Mutating an antibody against the helical face of TusC

The antibody covered a mostly helical surface of TusC, a protein from Buchnera aphidicola. Two stretches of the target's sequence came together there, presenting leucines, an isoleucine and tyrosine rings among polar and charged side chains, with loops at the margin.

Target sequence: MKKSIAFFFSKGPYGNSITKEGLDILLSLSLTMKKISIFFIEDGIFQLLKSQKPEHVLLKNYVSAFKILPLYGVCDFFFCLKSAYERGFYNDKDFIVKGIFLKQKKINKKIRKFDIIFKW

Starting antibody Fv: VH: QVQLVQSGAEVKKPGSSVKVSCKASGYTFGISFINWVRQAPGQGLEYLGIILLSSGGANYNEKFKGRVTITADKSTSTAYMELSSLRSEDTAVYYCAREIIPFSGDNLLLEVWGQGTMVTVSS VL: DVVMTQSPLSLPVTLGQPASISCRSSQSYDPELAKAVIYWFQQRPGQSPRRLIYQLSNRDSGVPDRFSGSGSGTDFTLKISRVEAEDVGVYYCMQHRNRQWTFGQGTKLEIK

A model of the two together, with the target as the first chain:
Amino acid sequence: MKKSIAFFFSKGPYGNSITKEGLDILLSLSLTMKKISIFFIEDGIFQLLKSQKPEHVLLKNYVSAFKILPLYGVCDFFFCLKSAYERGFYNDKDFIVKGIFLKQKKINKKIRKFDIIFKW
Amino acid sequence: QVQLVQSGAEVKKPGSSVKVSCKASGYTFGISFINWVRQAPGQGLEYLGIILLSSGGANYNEKFKGRVTITADKSTSTAYMELSSLRSEDTAVYYCAREIIPFSGDNLLLEVWGQGTMVTVSS
Amino acid sequence: DVVMTQSPLSLPVTLGQPASISCRSSQSYDPELAKAVIYWFQQRPGQSPRRLIYQLSNRDSGVPDRFSGSGSGTDFTLKISRVEAEDVGVYYCMQHRNRQWTFGQGTKLEIK
């Protein structure tokens, strides 16, 4: 049976192969899995900001890959509400993808329904 | 510059299989997919499937019902498409098309096509 | 299963005149999804297909500005403001979504 995956990004996009490796794994799995949902927690909130200065940092292209994930069957994006509030963000208009802000209690409830959890 | 070079034309008998190669050259820093498309003489474009070069994960058009297998050799940057149980209706030009999500540059999604490989299925 | 339906399938055009090709999807898209998943291709005689328009309305590199893509909901259009001899070929709309490419039937553009 095809499995469902919750994919967590907890670190920022700053010059790290972890973000690239996470995207590579995510896209590889998206070709074969039933459902992939992406959660941004802690500093992962910074992964998808619109207001980054892409021409000044190489991170632009890594985060731009998240915009096209629906092409490859990845459509569910969730932002930890607490993590976003602590960092000054209150809705998805600050980000390059549309997503749903969730309280930690709801995140904990949602993750119990997934077969596999990946964290970056 | 990124280029895709496909293997040469093939003539096959019904019931056999064919394996077409697609070698990517010219490295662009980013995530690469290879898509496979075919075109029967005088007909439109028909999608076969996709592979992620870095991992070999693949997905297929359901129409081909397990007759198509797409694989990759990461060390040579080559994708392969194998079509089994060939019929005369499988006579077509087979194209590979590379999608690149670049880690640098202005484009969100780059695309490059191979030159095509004619596969003729006849007795 | 999405179906992309093109109209017309054959399009004879007088040189220098505008041309318009319609593509209708069996699915409706909200504006942001349409901007991700709708594409147009050109195939000149004897050549591999070439992407013209990506993500609904963006011209690919090297595509003349006489080509434009637009649309919303289920209805999408490729326009050529002034047809030139080099524009002869077959044009395809395509949905790129959920690990699949779904092509329209193609529209053959010819010079009258």

Residues are numbered sequentially along each chain, without an antibody numbering scheme. Each candidate was made from the current lead, the best design up to that point, and ranked against it. All structures and outcomes here were predicted by computation, and none was checked at the bench.

The first candidate, heavy-chain Phe33→Ser, ranked far lower than the starting design. In the first heavy-chain loop, CDR-H1, the phenylalanine ring had rested against target Leu27, Leu31 and Tyr72, bridging both stretches of the site. With serine, the antibody could not be placed reliably on the target. A small hydroxyl side chain probably left too much of this hydrophobic patch uncovered.

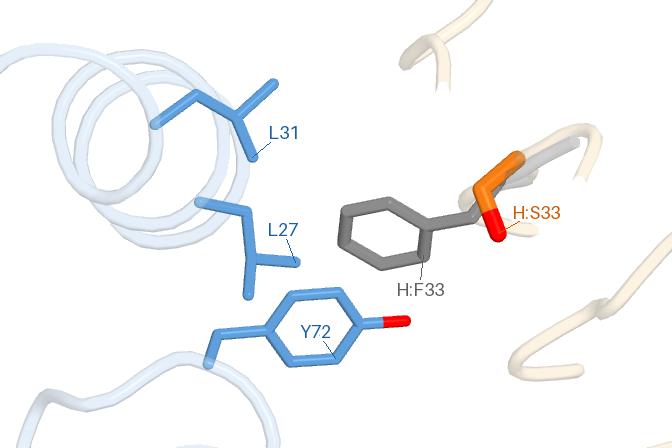
Heavy-chain Phe33→Ser, with the old side chain in gray, the new one in orange, and target Leu27, Leu31 and Tyr72 in blue. The close-ups each come from a single predicted structure, whose polar contacts are dashed; the discussion ignores those that don't recur across predictions.

Light-chain Val37→Trp also ranked much lower. This CDR-L1 valine had only grazed target Leu71, and the tryptophan version gave no dependable model of the complex. Light contact need not mean spare room: the bulky indole may have crowded the target or the neighboring antibody loops.

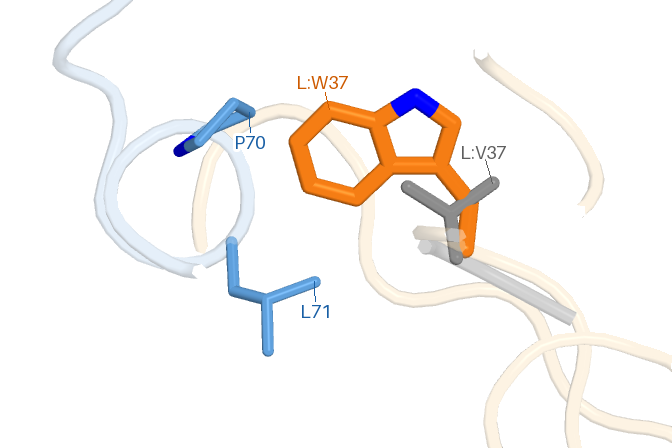
Light-chain Val37→Trp, laid onto the earlier design's pose beside target Pro70 and Leu71.

Heavy-chain Ala58→Val left the ranking about where it was. Either side chain at this CDR-H2 position only brushed target Leu31 and Thr32, so the added methyl groups apparently found little to cover. Elsewhere, heavy-chain Leu108 lost its contact with target Ile68 at no evident cost. The mutation was not kept.

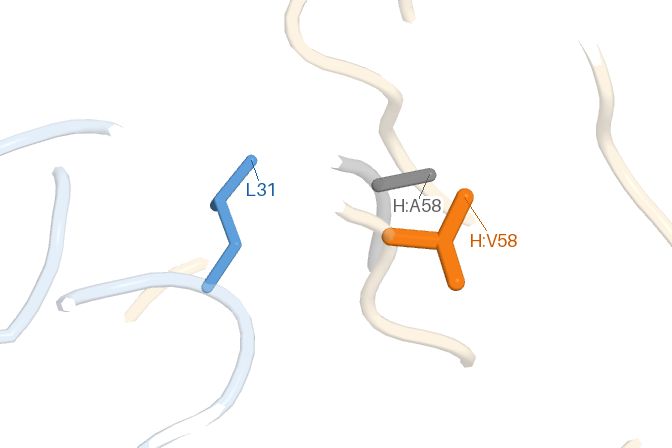
Heavy-chain Ala58→Val near target Leu31.

With heavy-chain Asn59→Met, the candidate ranked far lower. The asparagine, also in CDR-H2, had both lain against target Leu31 and hydrogen-bonded to its backbone. No trustworthy arrangement emerged for the mutant. Methionine can pack against a leucine but cannot donate a hydrogen bond, which suggested that the amide had helped position the loop.

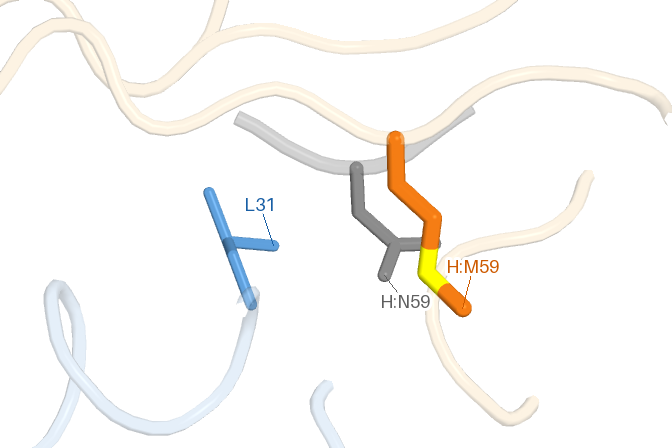
Heavy-chain Asn59→Met beside target Leu31.

Light-chain His96→Ile likewise fell far below the starting design, which remained the current lead. From CDR-L3, the histidine had pressed against target Leu71 and Tyr72. The placement of the isoleucine variant was too uncertain to read contacts from, but a branched aliphatic group was plausibly a poor substitute for a flat, polar ring.

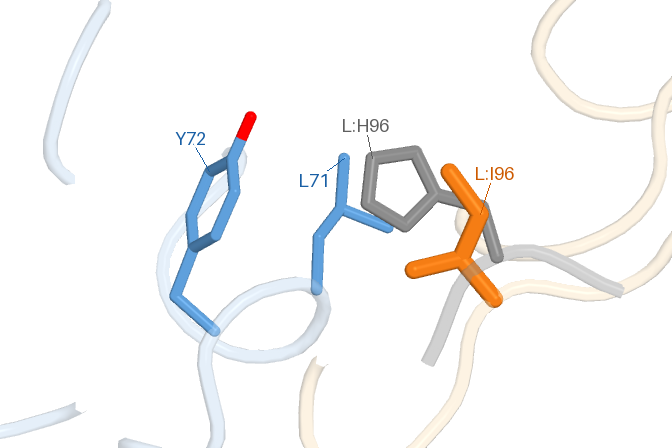
Light-chain His96→Ile, superimposed on the earlier design's pose with target Leu71 and Tyr72.

Light-chain Arg97→Leu ranked higher and became the current lead. Arginine had made only glancing contact with target Pro70 and Leu71, whereas leucine settled against Pro70. Light-chain Leu33 also reached that proline and light-chain Asn98 met target Gly73, although heavy-chain Leu108 came away from target Ile68. A proline ring offers a small hydrocarbon surface, which probably suited a compact nonpolar partner better than a long, charged one.

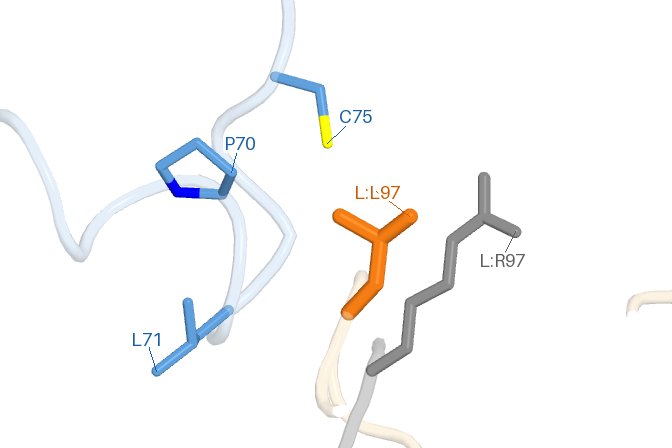
Light-chain Arg97→Leu with target Pro70, Leu71 and Cys75.

Adding heavy-chain Gly57→Ala moved the design higher again, and the mutation was carried forward. The CDR-H2 glycine had scarcely reached target Leu31 and Thr32. Alanine sat against target Ser28 and Leu31, and nearby heavy-chain Leu52 gained contact with target Leu27. The methyl group seemed to fill a small gap beside the helix, and it may also have steadied the loop, since alanine allows fewer backbone conformations than glycine.

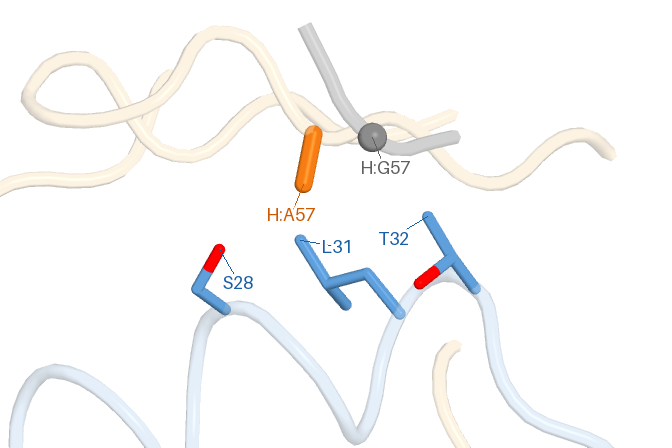
Heavy-chain Gly57→Ala beside target Ser28, Leu31 and Thr32.

The candidate carrying heavy-chain Ser104→Asp ranked about level with the current lead and was set aside. Serine and aspartate both merely skimmed target Asn61. This CDR-H3 position appeared peripheral enough to take a negative charge without gain or penalty.

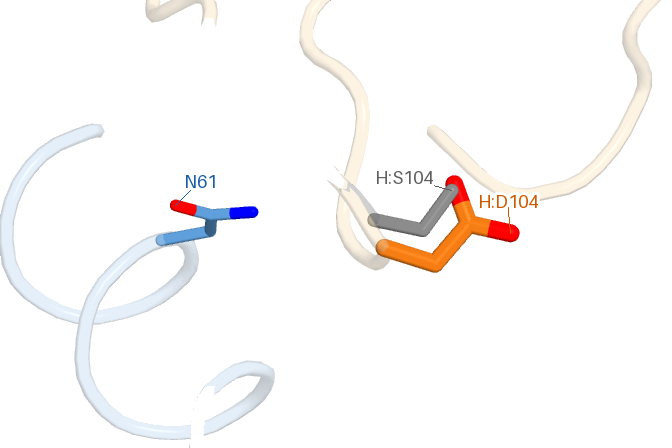
Heavy-chain Ser104→Asp near target Asn61.

Light-chain Ala36→Ile ranked higher and joined the current lead. Alanine had lain just within reach of target Lys67 and Leu71; isoleucine extended that reach to Ile68, though all these contacts stayed faint. Clearer changes occurred away from CDR-L1. Heavy-chain Ile31 met target Lys20, and heavy-chain Phe103 gained packing against target Asn61 and a hydrogen bond to it from its own backbone, while light-chain Leu33 left target Pro70. The larger side chain may have adjusted how the whole antibody sat, since its own contacts explained little.

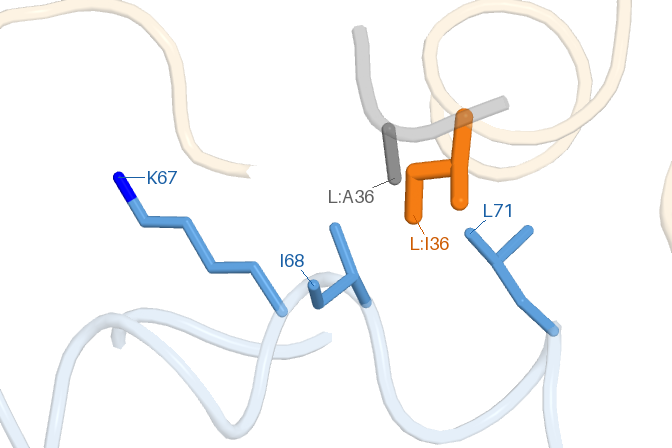
Light-chain Ala36→Ile with target Lys67, Ile68 and Leu71.

Light-chain Leu97→Asp ranked lower, so leucine stayed. Aspartate gave up the close fit against target Pro70 and, like the original arginine, only brushed Pro70 and Leu71. Heavy-chain Ile31, Phe103 and Leu108 lost contact with target Lys20, Leu23 and Lys67, respectively, although heavy-chain Ile101 picked up target Ala65. Side chains of both charges had now trailed leucine, pointing to nonpolar packing as the useful property here.

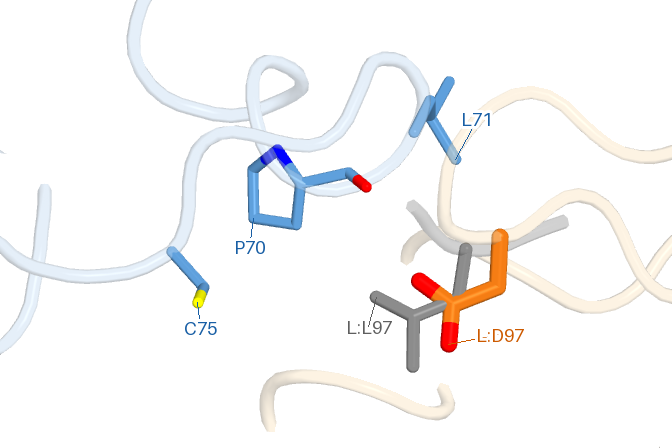
Light-chain Leu97→Asp beside target Pro70, Leu71 and Cys75.

A far lower ranking followed light-chain His96→Leu. Leucine kept the contact with target Leu71 but lost the one with Tyr72, and the heavy chain shed packing contacts with target Lys20, Asn61 and Lys67. Neither leucine nor isoleucine had been able to stand in for histidine. Hydrophobicity alone therefore seemed insufficient, and the fit of the histidine ring against the target tyrosine was a likely reason.

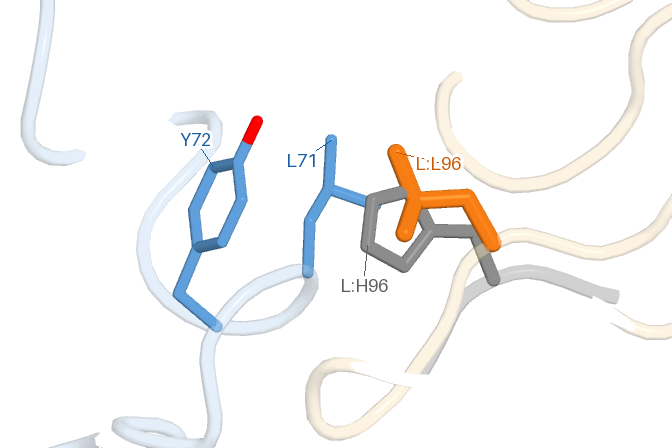
Light-chain His96→Leu with target Leu71 and Tyr72.

Heavy-chain Phe33→Lys ranked far below the current lead as well. Lysine still reached target Tyr72 but no longer covered Leu27 or Leu31. Heavy-chain Ile50 also slipped off that tyrosine, and heavy-chain Ile31 and Phe103 lost their packing with target Lys20 and Asn61. Taken with the serine result, this suggested that the position needed a broad nonpolar face, which neither a short polar group nor a slender charged one could supply.

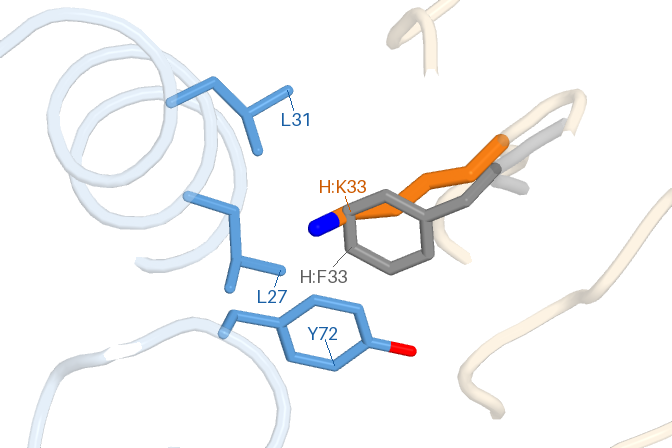
Heavy-chain Phe33→Lys among target Leu27, Leu31 and Tyr72.

Light-chain Arg99→Trp produced a candidate that ranked much lower. The CDR-L3 arginine had hydrogen-bonded to the backbones of target Ser30 and Met33 while lying against Leu31, Tyr72 and Gly73. Tryptophan kept a backbone-to-backbone bond with target Leu71, contacted Leu27, Leu31 and Tyr72, and bonded to Ser30 and the Tyr72 backbone. However, the arginine's side-chain bonds were gone, heavy-chain Phe33 lost target Leu27 and Leu31, and heavy-chain Ile31 lost target Asp24. A new contact between heavy-chain Ile101 and target Ala65 did not compensate. The indole looked well connected in isolation, but it may have taken up surface that the phenylalanine had used better.

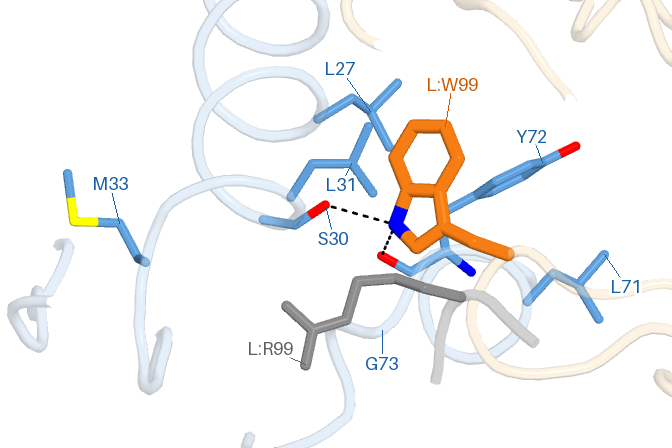
Light-chain Arg99→Trp with target Leu27, Ser30, Leu31, Met33, Leu71, Tyr72 and Gly73.

At the same position, light-chain Arg99→Asn ranked lower, and arginine was retained. Asparagine preserved the backbone bond with target Leu71 and the packing against Leu31 and Tyr72, and it bonded to the backbones of Ser30 and Tyr72. It no longer engaged target Met33 or Gly73, and the heavy chain lost packing contacts with target Lys20, Leu23 and Asp24. Both replacements suggested that arginine's combination of reach, flexibility and hydrogen-bond donors was hard to imitate.

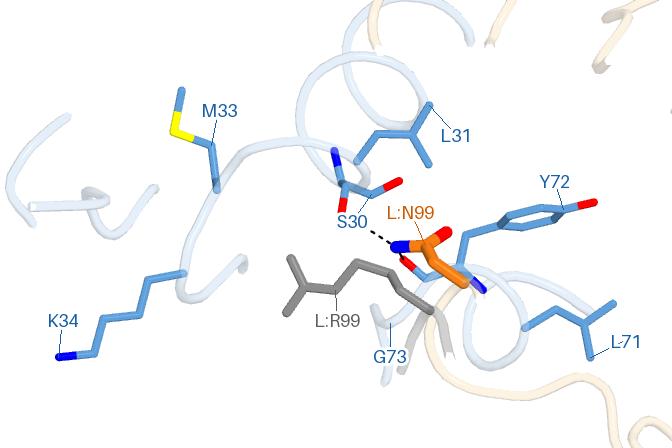
Light-chain Arg99→Asn with target Ser30, Leu31, Met33, Lys34, Leu71, Tyr72 and Gly73.

Heavy-chain Ala58→Thr made no appreciable difference to the ranking and was not adopted. Like alanine and valine, threonine stayed at the fringe of target Leu31 and Thr32. Its side chain probably faced away from the site, which would explain why small polar and nonpolar groups fared alike.

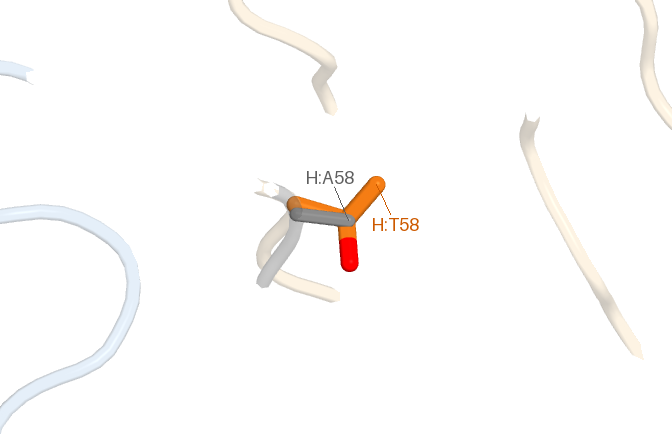
Heavy-chain Ala58→Thr, with no target residue close enough to be drawn.

Light-chain Asn98→Lys ranked roughly even with the current lead, which stayed in place. Both residues used their backbone to hydrogen-bond with the backbones of target Pro70 and Leu71, an interaction that can survive a change of side chain. Lysine added contacts with target Gly73 and Cys75, while light-chain Asp30 lost target Lys98 and light-chain Arg99 lost its bond to target Met33. Gains and losses may have cancelled. The result also cautioned against attributing the arginine's value to that bond alone.

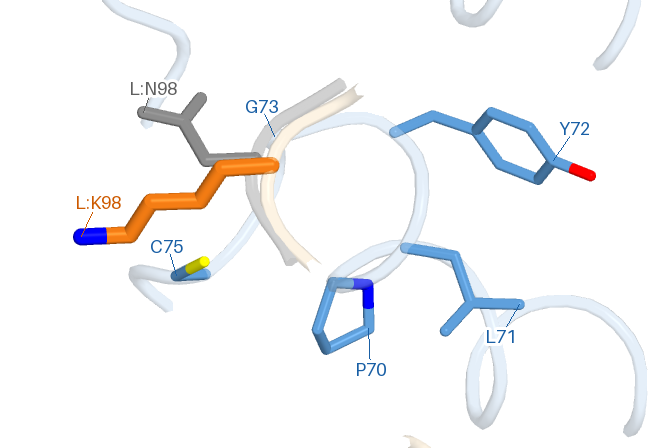
Light-chain Asn98→Lys beside target Pro70, Leu71, Tyr72, Gly73 and Cys75.

Heavy-chain Ser55→Asn ranked lower and was dropped. The CDR-H2 serine had hydrogen-bonded to target Ser28, and asparagine bonded to that residue's backbone instead. Heavy-chain Leu52 came off target Leu27, heavy-chain Ile31 came off target Lys20, and the backbone of heavy-chain Phe103 lost its bond to target Asn61. Accommodating the longer side chain may have shifted the antibody, preserving a local hydrogen bond at the expense of the wider fit.

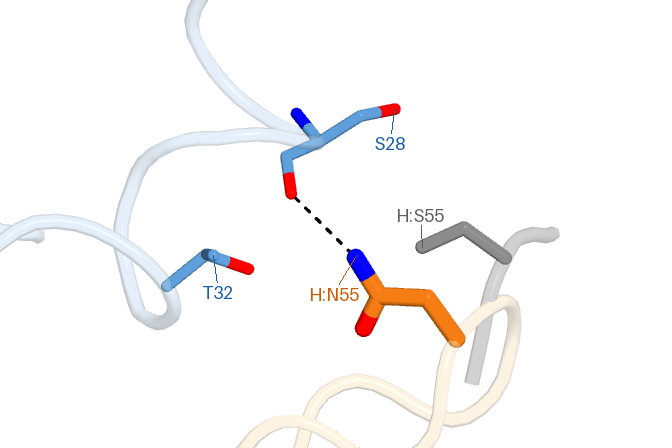
Heavy-chain Ser55→Asn near target Ser28 and Thr32.

The best design of the series combined heavy-chain Gly57→Ala with light-chain Ala36→Ile/Arg97→Leu. It ranked far higher than the starting design, and its interface was predicted with confidence.

Final antibody Fv: VH: QVQLVQSGAEVKKPGSSVKVSCKASGYTFGISFINWVRQAPGQGLEYLGIILLSSGAANYNEKFKGRVTITADKSTSTAYMELSSLRSEDTAVYYCAREIIPFSGDNLLLEVWGQGTMVTVSS VL: DVVMTQSPLSLPVTLGQPASISCRSSQSYDPELAKIVIYWFQQRPGQSPRRLIYQLSNRDSGVPDRFSGSGSGTDFTLKISRVEAEDVGVYYCMQHLNRQWTFGQGTKLEIK

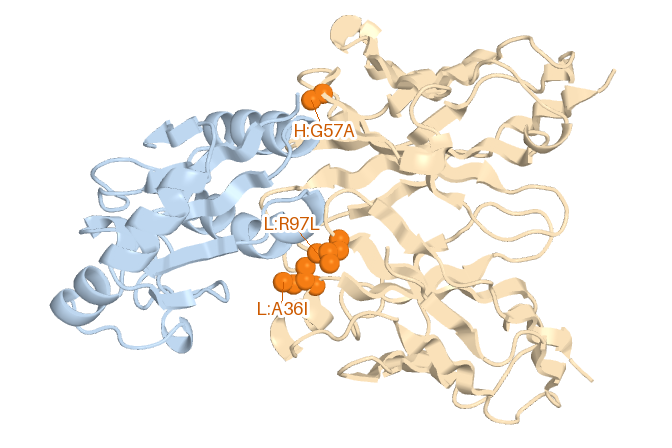
The whole final complex, with the target in pale blue, the antibody in pale orange, and side chains that differ from the start as orange spheres.

Overall, the predictions favored a binder built around target Leu27, Leu31, Leu71 and Tyr72. That patch was best served by a broad aromatic ring at heavy-chain position 33, histidine at light-chain position 96, and a long, hydrogen-bonding arginine at light-chain position 99. Alongside it, the models preferred short polar side chains, with heavy-chain Ser55 bonding to target Ser28 and heavy-chain Asn59 to the backbone of target Leu31.

Around that core, the predictions rewarded modest nonpolar side chains: leucine at light-chain position 97 against target Pro70, alanine at heavy-chain position 57 against target Ser28 and Leu31, and isoleucine at light-chain position 36 near target Ile68. Heavy-chain positions 58 and 104 and light-chain position 98 tolerated the mutations tried without benefiting. The changes to avoid, by these predictions, were removing the core rings, replacing the well-fitted hydrogen-bonding side chains, putting a charge at light-chain position 97, and introducing tryptophan at light-chain position 37 or 99.